Engineer: The target is a CheW-like domain-containing protein from Gammaproteobacteria.

Target sequence: MNVDEVPSLLVPITDRRLLLPMVSIAETLPYKQPQEPKKIEGCKWYLGDILWRGIMVPMISYEAINGDAIADIKGVTQMVVLNNTGVHPKLPFICFPTQGIPRLSRVTNDSIVEDQMIVPKAFDQMNVHVAGEPAAIPNISKLEQAYVQLMSL

Starting minibinder: MKLTKKEKRDKKFIEEAYKKIFGLILQETDNPLKYAKKARKLYKKYKDFEEFIKALKKLLPDYPVIQRAVNKLLEEYRASQ

In silico complex, binder last:
């Protein structure tokens, strides 16, 4: 058993993959259309809320919050519910739609390197290669803060 | 060399804590690869859970998400003793 390995998922989104450690993931599941989305003028990245395990969870577009186009609905087949960071105690979860089934990646210090040739998008923590595959590590706290600010929580 | 019952239990807690903190280092720190490397060194160094936790706290003092996670892991460990 290699104790240096951290189980993670490579999560497909439009034109790239996100690297998420399993400890940050509450669940991956088939896409659920948001219920009665709350429309907020000028905001393209808040998609509405879903009912998940008896809790209303906000769904955001990772593409749109970074200034890109919302994913083509034909490609949206899955979603990821993220565990909260604990920074905002009244926001237990957030989720976002994804474009396919995540793939397991066992991350080690030796398998992950920074890709300094890619300028990180606003909500990327770092762009990396994991065992030769490019991925972006999202900044989950920044995603949470954006939602908290949007809703004046 | 055989591990004691405490060392076997601490090893499991240290492994769990290391995996969780490594993930948080990647997501929450401004220098993920630097801190991941240092955390690996701490993981290899310590066989006592509380000493490992103290070292992690010292490594990452300015990261409240990580500090909260480390404190929760310590509480869970102590509750299990």
């Amino acid at each position: 058993m290699n104790v240096d390995e951290v189980p993670s998922l490579l999560v497909p989104i439009t034109d790239r993959r996100l690297l998420l450690p399993m400890v940050s993931i509450a669940e991956t599941l088939p896409y659920k259309q948001p219920q009665e989305p709350k429309k907020i003028e000028g905001c393209k990245w808040y998609l509405g809320d879903i009912l998940w395990r008896g809790i209303m969870v906000p769904m955001i577009s990772y593409e749109a919050i970074n200034g890109d186009a919302i994913a083509d609905i034909k490609g949206v087949t899955q979603m990821v519910v993220l565990n909260n960071t604990g920074v905002h105690p009244k926001l237990p979860f957030i989720c976002f739609p994804t474009q396919g089934i995540p793939r397991l990646s066992r991350v080690t210090n030796d398998s992950i390197v920074e890709d300094q040739m890619i300028v990180p998008k606003a909500f990327d923590q770092m762009n990396v290669h994991v065992a030769g595959e490019p991925a972006a590590i999202p900044n989950i706290s920044k995603l949470e803060q954006a939602y908290v600010q949007l809703m004046s929580l | 060399m055989k591990l004691t019952k405490k060392e076997k239990r601490d090893k499991k807690f240290i492994e769990e804590a290391y995996k969780k903190i490594f993930g948080l280092i990647l997501q929450e720190t401004d220098n993920p690869l630097k801190y991941a490397k240092k955390a690996r060194k701490l993981y290899k160094k310590y066989k006592d859970f509380e000493e490992f936790i103290k070292a992690l706290k010292k490594l990452l003092p300015d990261y409240p998400v990580i500090q909260r996670a480390v404190n929760k892991l310590l509480e869970e460990y102590r509750a299990s003793q």

All structures here, and all gains, losses and ties, are computed rather than measured.

The first candidate has methionine in place of the binder's Ala36, glutamate for Arg40, phenylalanine for Val65 and lysine for Arg68. On the target, Ala36 grazes Asn109, Arg40 meets Asn109 and forms salt bridges with Asp4 and Asp110, Val65 rests on Thr85, and Arg68 on Gly86. How does it fare?

Analyst: It ranks about level, so the starting design remains the current lead. Met36's backbone and Glu40 hydrogen-bond to the target's Asn109, but Glu40 brings negative charge near Asp4. Phe65 only skims Gly86, and Lys68 has no stable partner. Gains and losses may cancel.

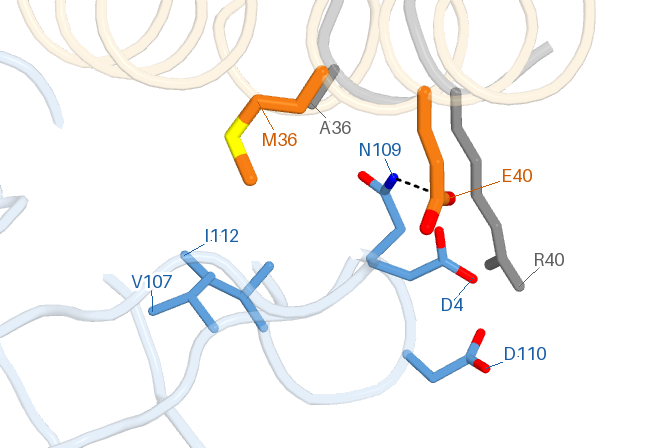
Glutamate for Arg40 and methionine for Ala36 near the target's Asp4, Asn109 and Asp110, with old side chains gray, new ones orange and target residues blue. These views use one predicted model apiece and draw its polar contacts as dashes; some don't hold up in repeat predictions, and the text doesn't count them.

Engineer: What about serine in place of Thr29, a binder loop residue whose backbone hydrogen-bonds to the target's Gln125?

Analyst: It ranks far higher and becomes the current lead. Ser29 only brushes Gln125, while the binder's Phe22 gains contact with the target's Thr108. Dropping a methyl group may let the loop settle differently, but the contacts don't explain so large a gain.

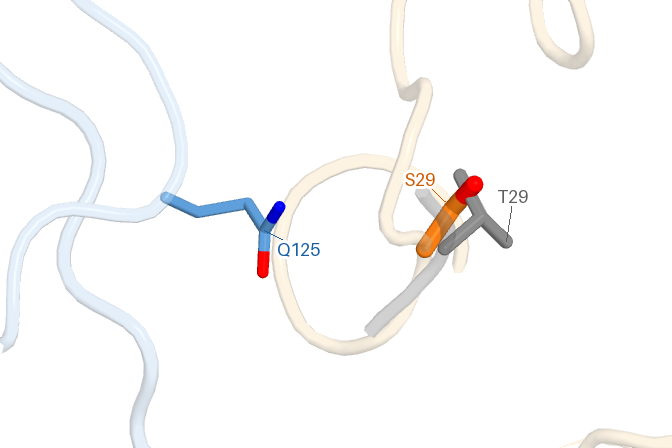
Serine for Thr29 beside the target's Gln125.

Engineer: And leucine in place of Val65, where the binder's fourth helix meets the target's Thr85?

Analyst: That is expected to hurt badly, and no reliable binding arrangement emerges. Leucine is also hydrophobic but reaches farther, so it may fit poorly against this target loop.

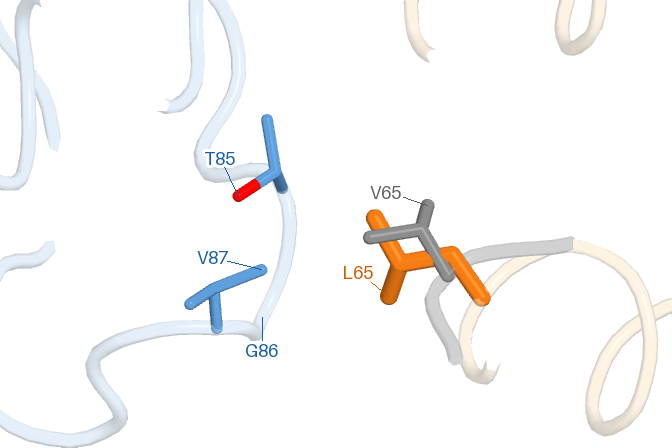
Leucine for Val65 near the target's Thr85, Gly86 and Val87.

Engineer: Next come isoleucine in place of Lys19, tyrosine for Phe22, glycine for Arg40 and alanine for Tyr43. Lys19 skims the target's Glu5 and Val6, and Phe22 lies against Val6, Thr108 and Asn109. Arg40 has its salt bridges and touches Asn109, while Tyr43 has no lasting contact.

Analyst: The ranking hardly moves, and the current lead stands. Ile19 reaches the target's Pro7, Tyr22 meets Val6 and Pro21, and Ala43 touches Val3. Gly40 gives up the salt bridges, so either they matter little or the new hydrophobic contacts compensate.

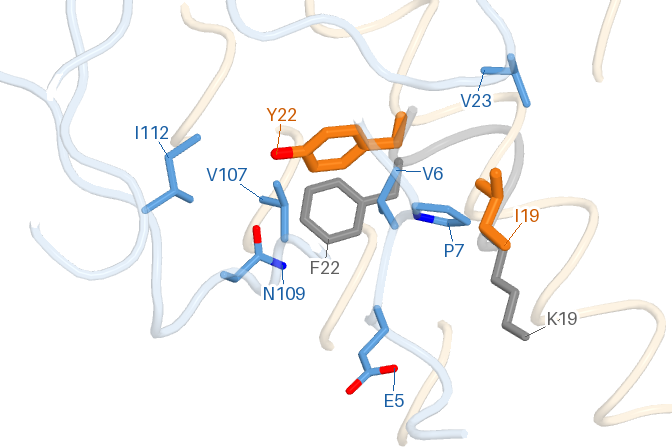
Tyrosine for Phe22 and isoleucine for Lys19 near the target's Glu5, Val6, Pro7 and Asn109.

Engineer: Suppose phenylalanine in place of Val65, the contact with the target's Thr85, is the only change.

Analyst: The candidate ranks far lower, with no dependable placement on the target. The ring may be too bulky here. The first candidate tolerates it, though, with other changes and Thr29 present, so any penalty seems to depend on the surroundings.

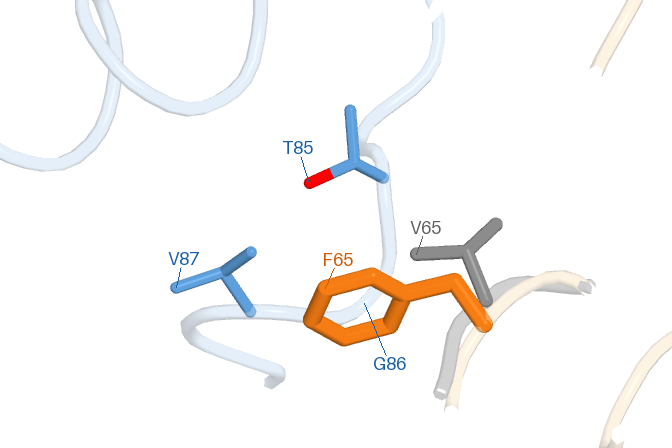
Phenylalanine for Val65 near the target's Thr85, Gly86 and Val87.

Engineer: How about glutamate in place of Val65, against that same Thr85?

Analyst: It too is expected to hurt greatly, leaving the complex uncertain. A charged group may be costly to bury where a compact nonpolar one sits. Valine stays.

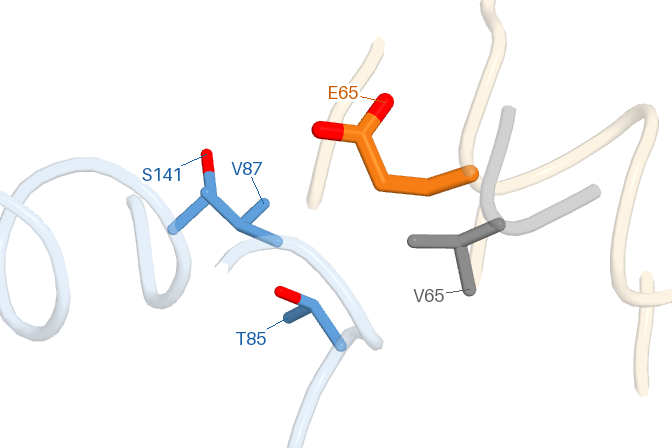
Glutamate for Val65 near the target's Thr85, Val87 and Ser141.

Engineer: In the binder's first helix, take leucine in place of Phe22, which lies against the target's Val6, Thr108 and Asn109.

Analyst: This ranks much higher and is carried forward as the current lead. Leu22 sits against the target's Asp4. The binder's Leu26 gains Val6 and Val107, and its Glu15 gains Val3, although its Leu33 loses Ile112, Val113 and Glu114. The smaller side chain plausibly lets the helix nestle against the target's hydrophobic strands.

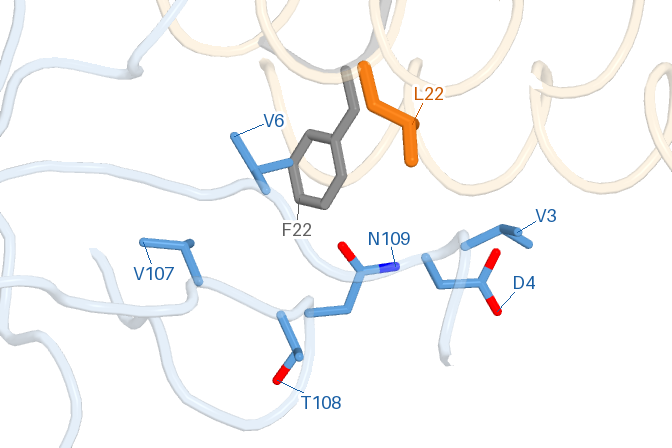
Leucine for Phe22 among the target's Val3, Asp4, Val6, Val107, Thr108 and Asn109.

Engineer: What does glutamate in place of Arg9 do? That first-helix arginine has no consistent target contact.

Analyst: It makes no appreciable difference to the ranking and isn't kept. The binder's Gln27 picks up the target's Pro21 and the backbone of Pro138, but Glu9 itself stays out of contact, probably why the charge reversal matters so little.

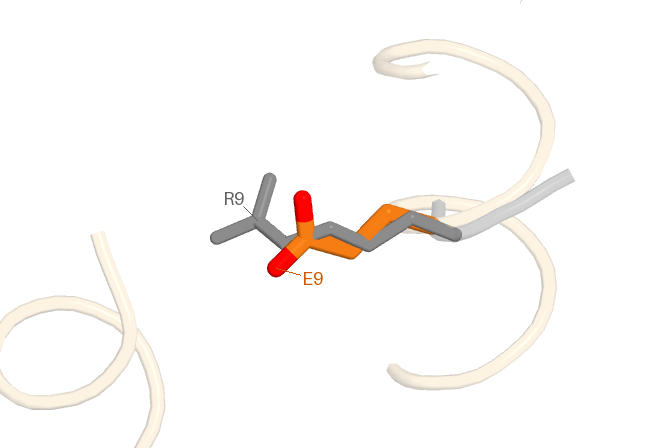
Glutamate for Arg9, with no target residue near enough to draw.

Engineer: And lysine in place of Glu28, which hydrogen-bonds from the first helix to the target's Ser141?

Analyst: A steep drop in rank follows, and the binder can't be placed with confidence. Lysine cannot accept a hydrogen bond as glutamate can, and its long, positive side chain may suit this spot poorly.

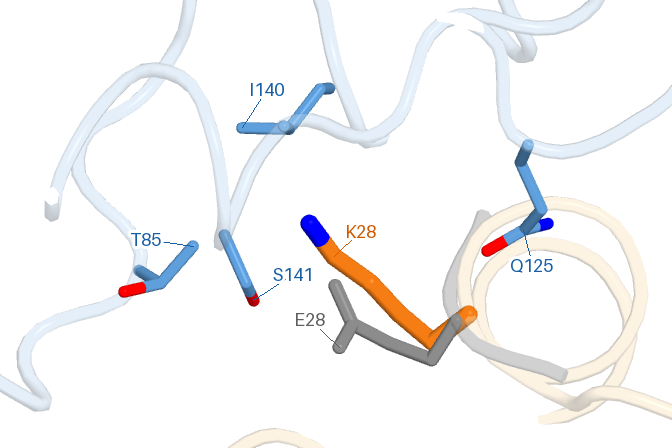
Lysine for Glu28, overlaid on the earlier design's pose, near the target's Thr85, Gln125, Ile140 and Ser141.

Engineer: Then valine in place of Glu28, the same partner of the target's Ser141?

Analyst: Valine is also expected to hurt substantially. The binder shifts, bringing Val28 and Gln27 against the target's Thr85. Its Tyr18 loses a hydrogen bond to Asp4, Leu22 leaves Asp4, and Leu24 leaves Val23. A branched, nonpolar residue here seems to unseat the first helix.

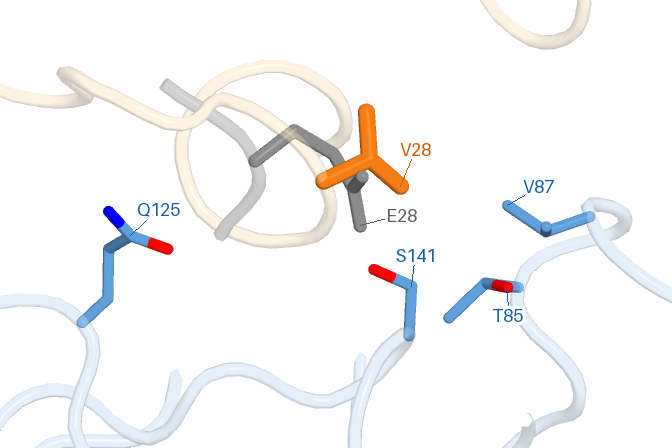
Valine for Glu28 near the target's Thr85, Val87, Gln125 and Ser141.

Engineer: Next door, consider aspartate in place of Gln27. The glutamine hydrogen-bonds to the target's Ser24, lies against Ile140, and bonds to Gln125 through its backbone.

Analyst: That ranks far below the current lead and yields no trustworthy complex. Aspartate is shorter, charged and lacks the amide's hydrogen-bond donor, so it likely can't serve a site that mixes polar and hydrophobic groups.

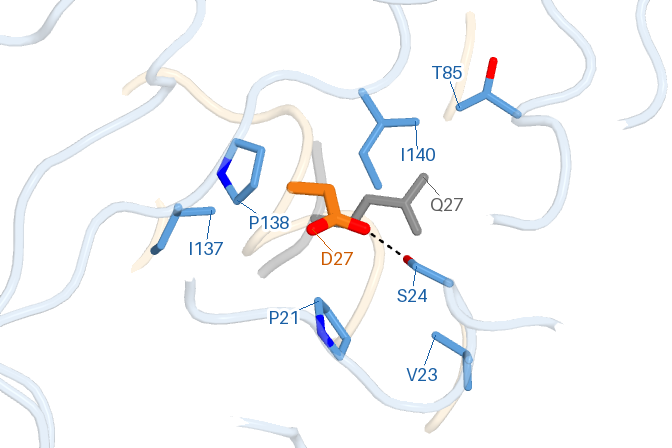
Aspartate for Gln27 near the target's Pro21, Ser24, Pro138 and Ile140.

Engineer: Now take glutamine in place of Lys19, glutamate for Lys20, histidine for Glu28 and proline for Leu33. On the target, Lys19 touches Val3, Lys20 grazes Val23, Glu28 bonds to Ser141, and Leu33 rests on Asn109.

Analyst: Together they are expected to help, and this candidate takes over as the current lead. Gln19 and Glu20 keep their predecessors' contacts. His28 lightly meets the target's Thr85, Gln125, Ile140 and Ser141, so glutamate's hydrogen bond is evidently dispensable here. Pro33's backbone bonds to Asn109, and the binder's Gln27 gains Pro21 and a bond to Pro138's backbone. Proline may steady the start of the second helix, but no single change can take the credit.

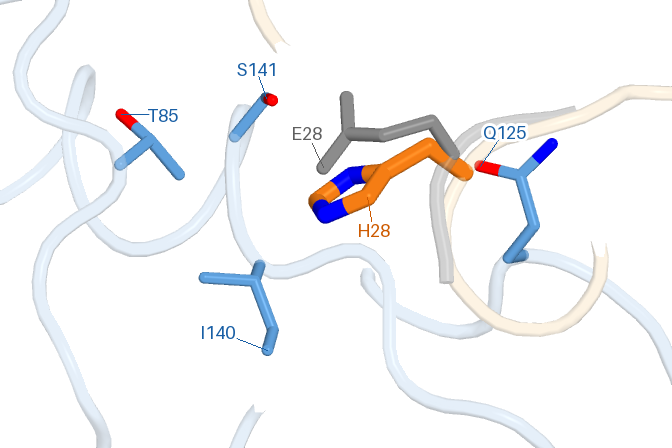
Histidine for Glu28 near the target's Thr85, Gln125, Ile140 and Ser141.

Engineer: Another candidate has threonine in place of Tyr18, phenylalanine for Leu22, alanine for Leu26 and glutamate for Asp30. Tyr18 covers the target's Val3 and Asp4, hydrogen-bonding to the latter. Leu22 meets Asp4 and Val6, Leu26 lies on Val6, Pro21 and Val107, and Asp30 skims Gln125 and Met126.

Analyst: It falls far down the ranking, without a credible bound position. Alanine probably leaves a hydrophobic gap, and phenylalanine undoes an earlier gain, though the individual effects can't be separated.

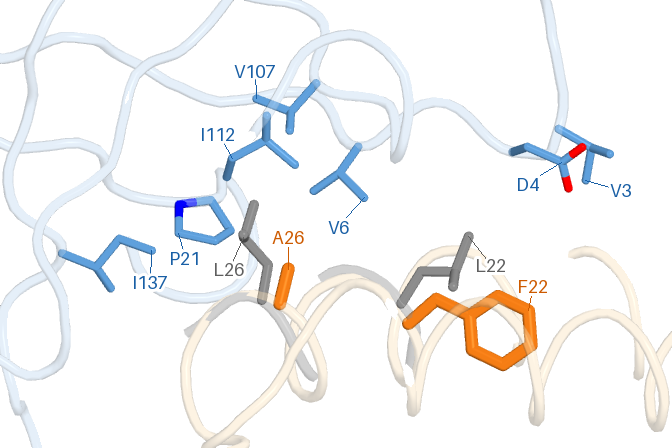
Alanine for Leu26 and phenylalanine for Leu22, overlaid on the earlier design's pose, near the target's Asp4, Val6, Pro21 and Val107.

Engineer: What of asparagine in place of Leu24, which leans from the first helix onto the target's Val23?

Analyst: The two rank about alike, so leucine stays. Asn24 makes only glancing contact with Val23, suggesting that this hydrophobic pairing contributes little.

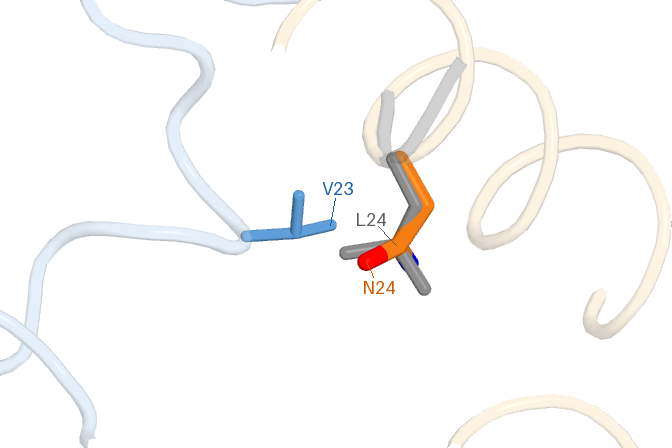
Asparagine for Leu24 beside the target's Val23.

Engineer: And threonine back in place of Ser29, whose backbone now hydrogen-bonds to the target's Gln125?

Analyst: It is expected neither to help nor to hurt, and the current lead holds. Thr29 keeps the backbone bond. Serine's earlier advantage apparently depends on the rest of the binder, which has since changed.

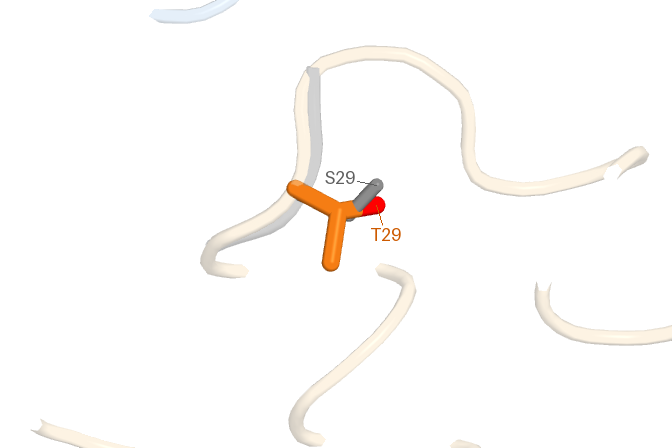
Threonine for Ser29, with no target residue near enough to draw.

Engineer: How does threonine in place of Pro33 do, given that proline's backbone bond to the target's Asn109?

Analyst: The rank is essentially unchanged, and proline is retained. Thr33 preserves the bond and also nestles against Asn109. A backbone interaction can survive a side-chain swap, so proline's ring seems unnecessary.

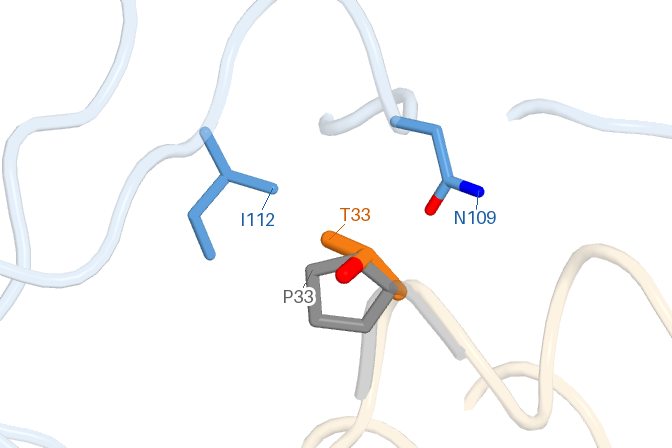
Threonine for Pro33 near the target's Asn109 and Ile112.

Engineer: What about methionine in place of Tyr18, which covers the target's Val3 and hydrogen-bonds to Asp4?

Analyst: It comes out roughly even and isn't adopted. Met18 keeps Val3 but loses Asp4. The binder's Glu15 and Gln19 leave Val3, while its Leu22 moves there from Asp4, its Arg40 bonds to Val3's backbone, and its Leu26 reaches Leu19. This reshuffling may offset the lost bond.

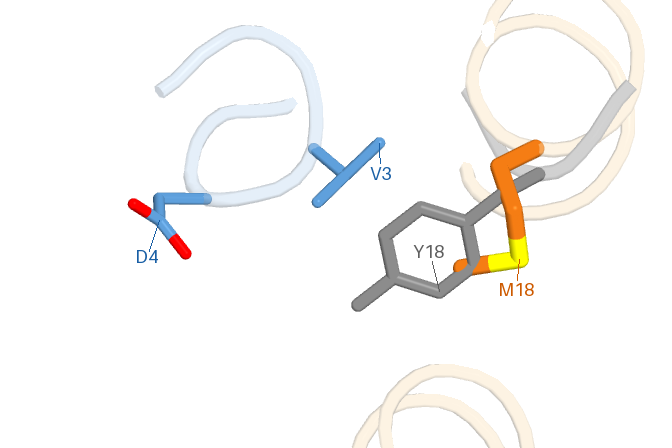
Methionine for Tyr18 beside the target's Val3 and Asp4.

Engineer: Which design is best overall?

Analyst: The current lead, which carries Gln19, Glu20, Leu22, His28, Ser29 and Pro33. It ranks far above the start, and its interface is predicted with confidence.

Final sequence: MKLTKKEKRDKKFIEEAYQEILGLILQHSDNPPKYAKKARKLYKKYKDFEEFIKALKKLLPDYPVIQRAVNKLLEEYRASQ

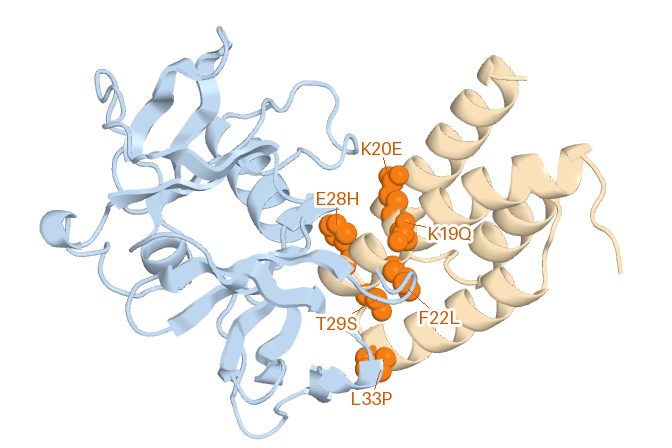
The final complex, with the target pale blue, the binder pale orange and side chains that differ from the start as orange spheres.

Engineer: So what does this target want from a binder?

Analyst: The predictions favor a first helix with leucine at 22, against the target's Asp4 and Val6, and Leu26 over Val6, Pro21 and Val107, though Leu26 is never changed alone. They favor the neutral amide of Gln27, bonding to Ser24 and Pro138's backbone, histidine or glutamate at 28 near Ser141, and compact Val65 against Thr85.

Elsewhere they allow more choice in the binder: tyrosine or methionine at 18 over the target's Val3, serine or threonine at 29 and proline or threonine at 33 for the backbone bonds to Gln125 and Asn109. Positions 9 and 24 look tolerant, and Arg40's salt bridges can be lost without net cost alongside other changes.

They argue against phenylalanine at 22, aspartate at 27, lysine or valine at 28, and leucine, phenylalanine or glutamate as lone replacements for Val65.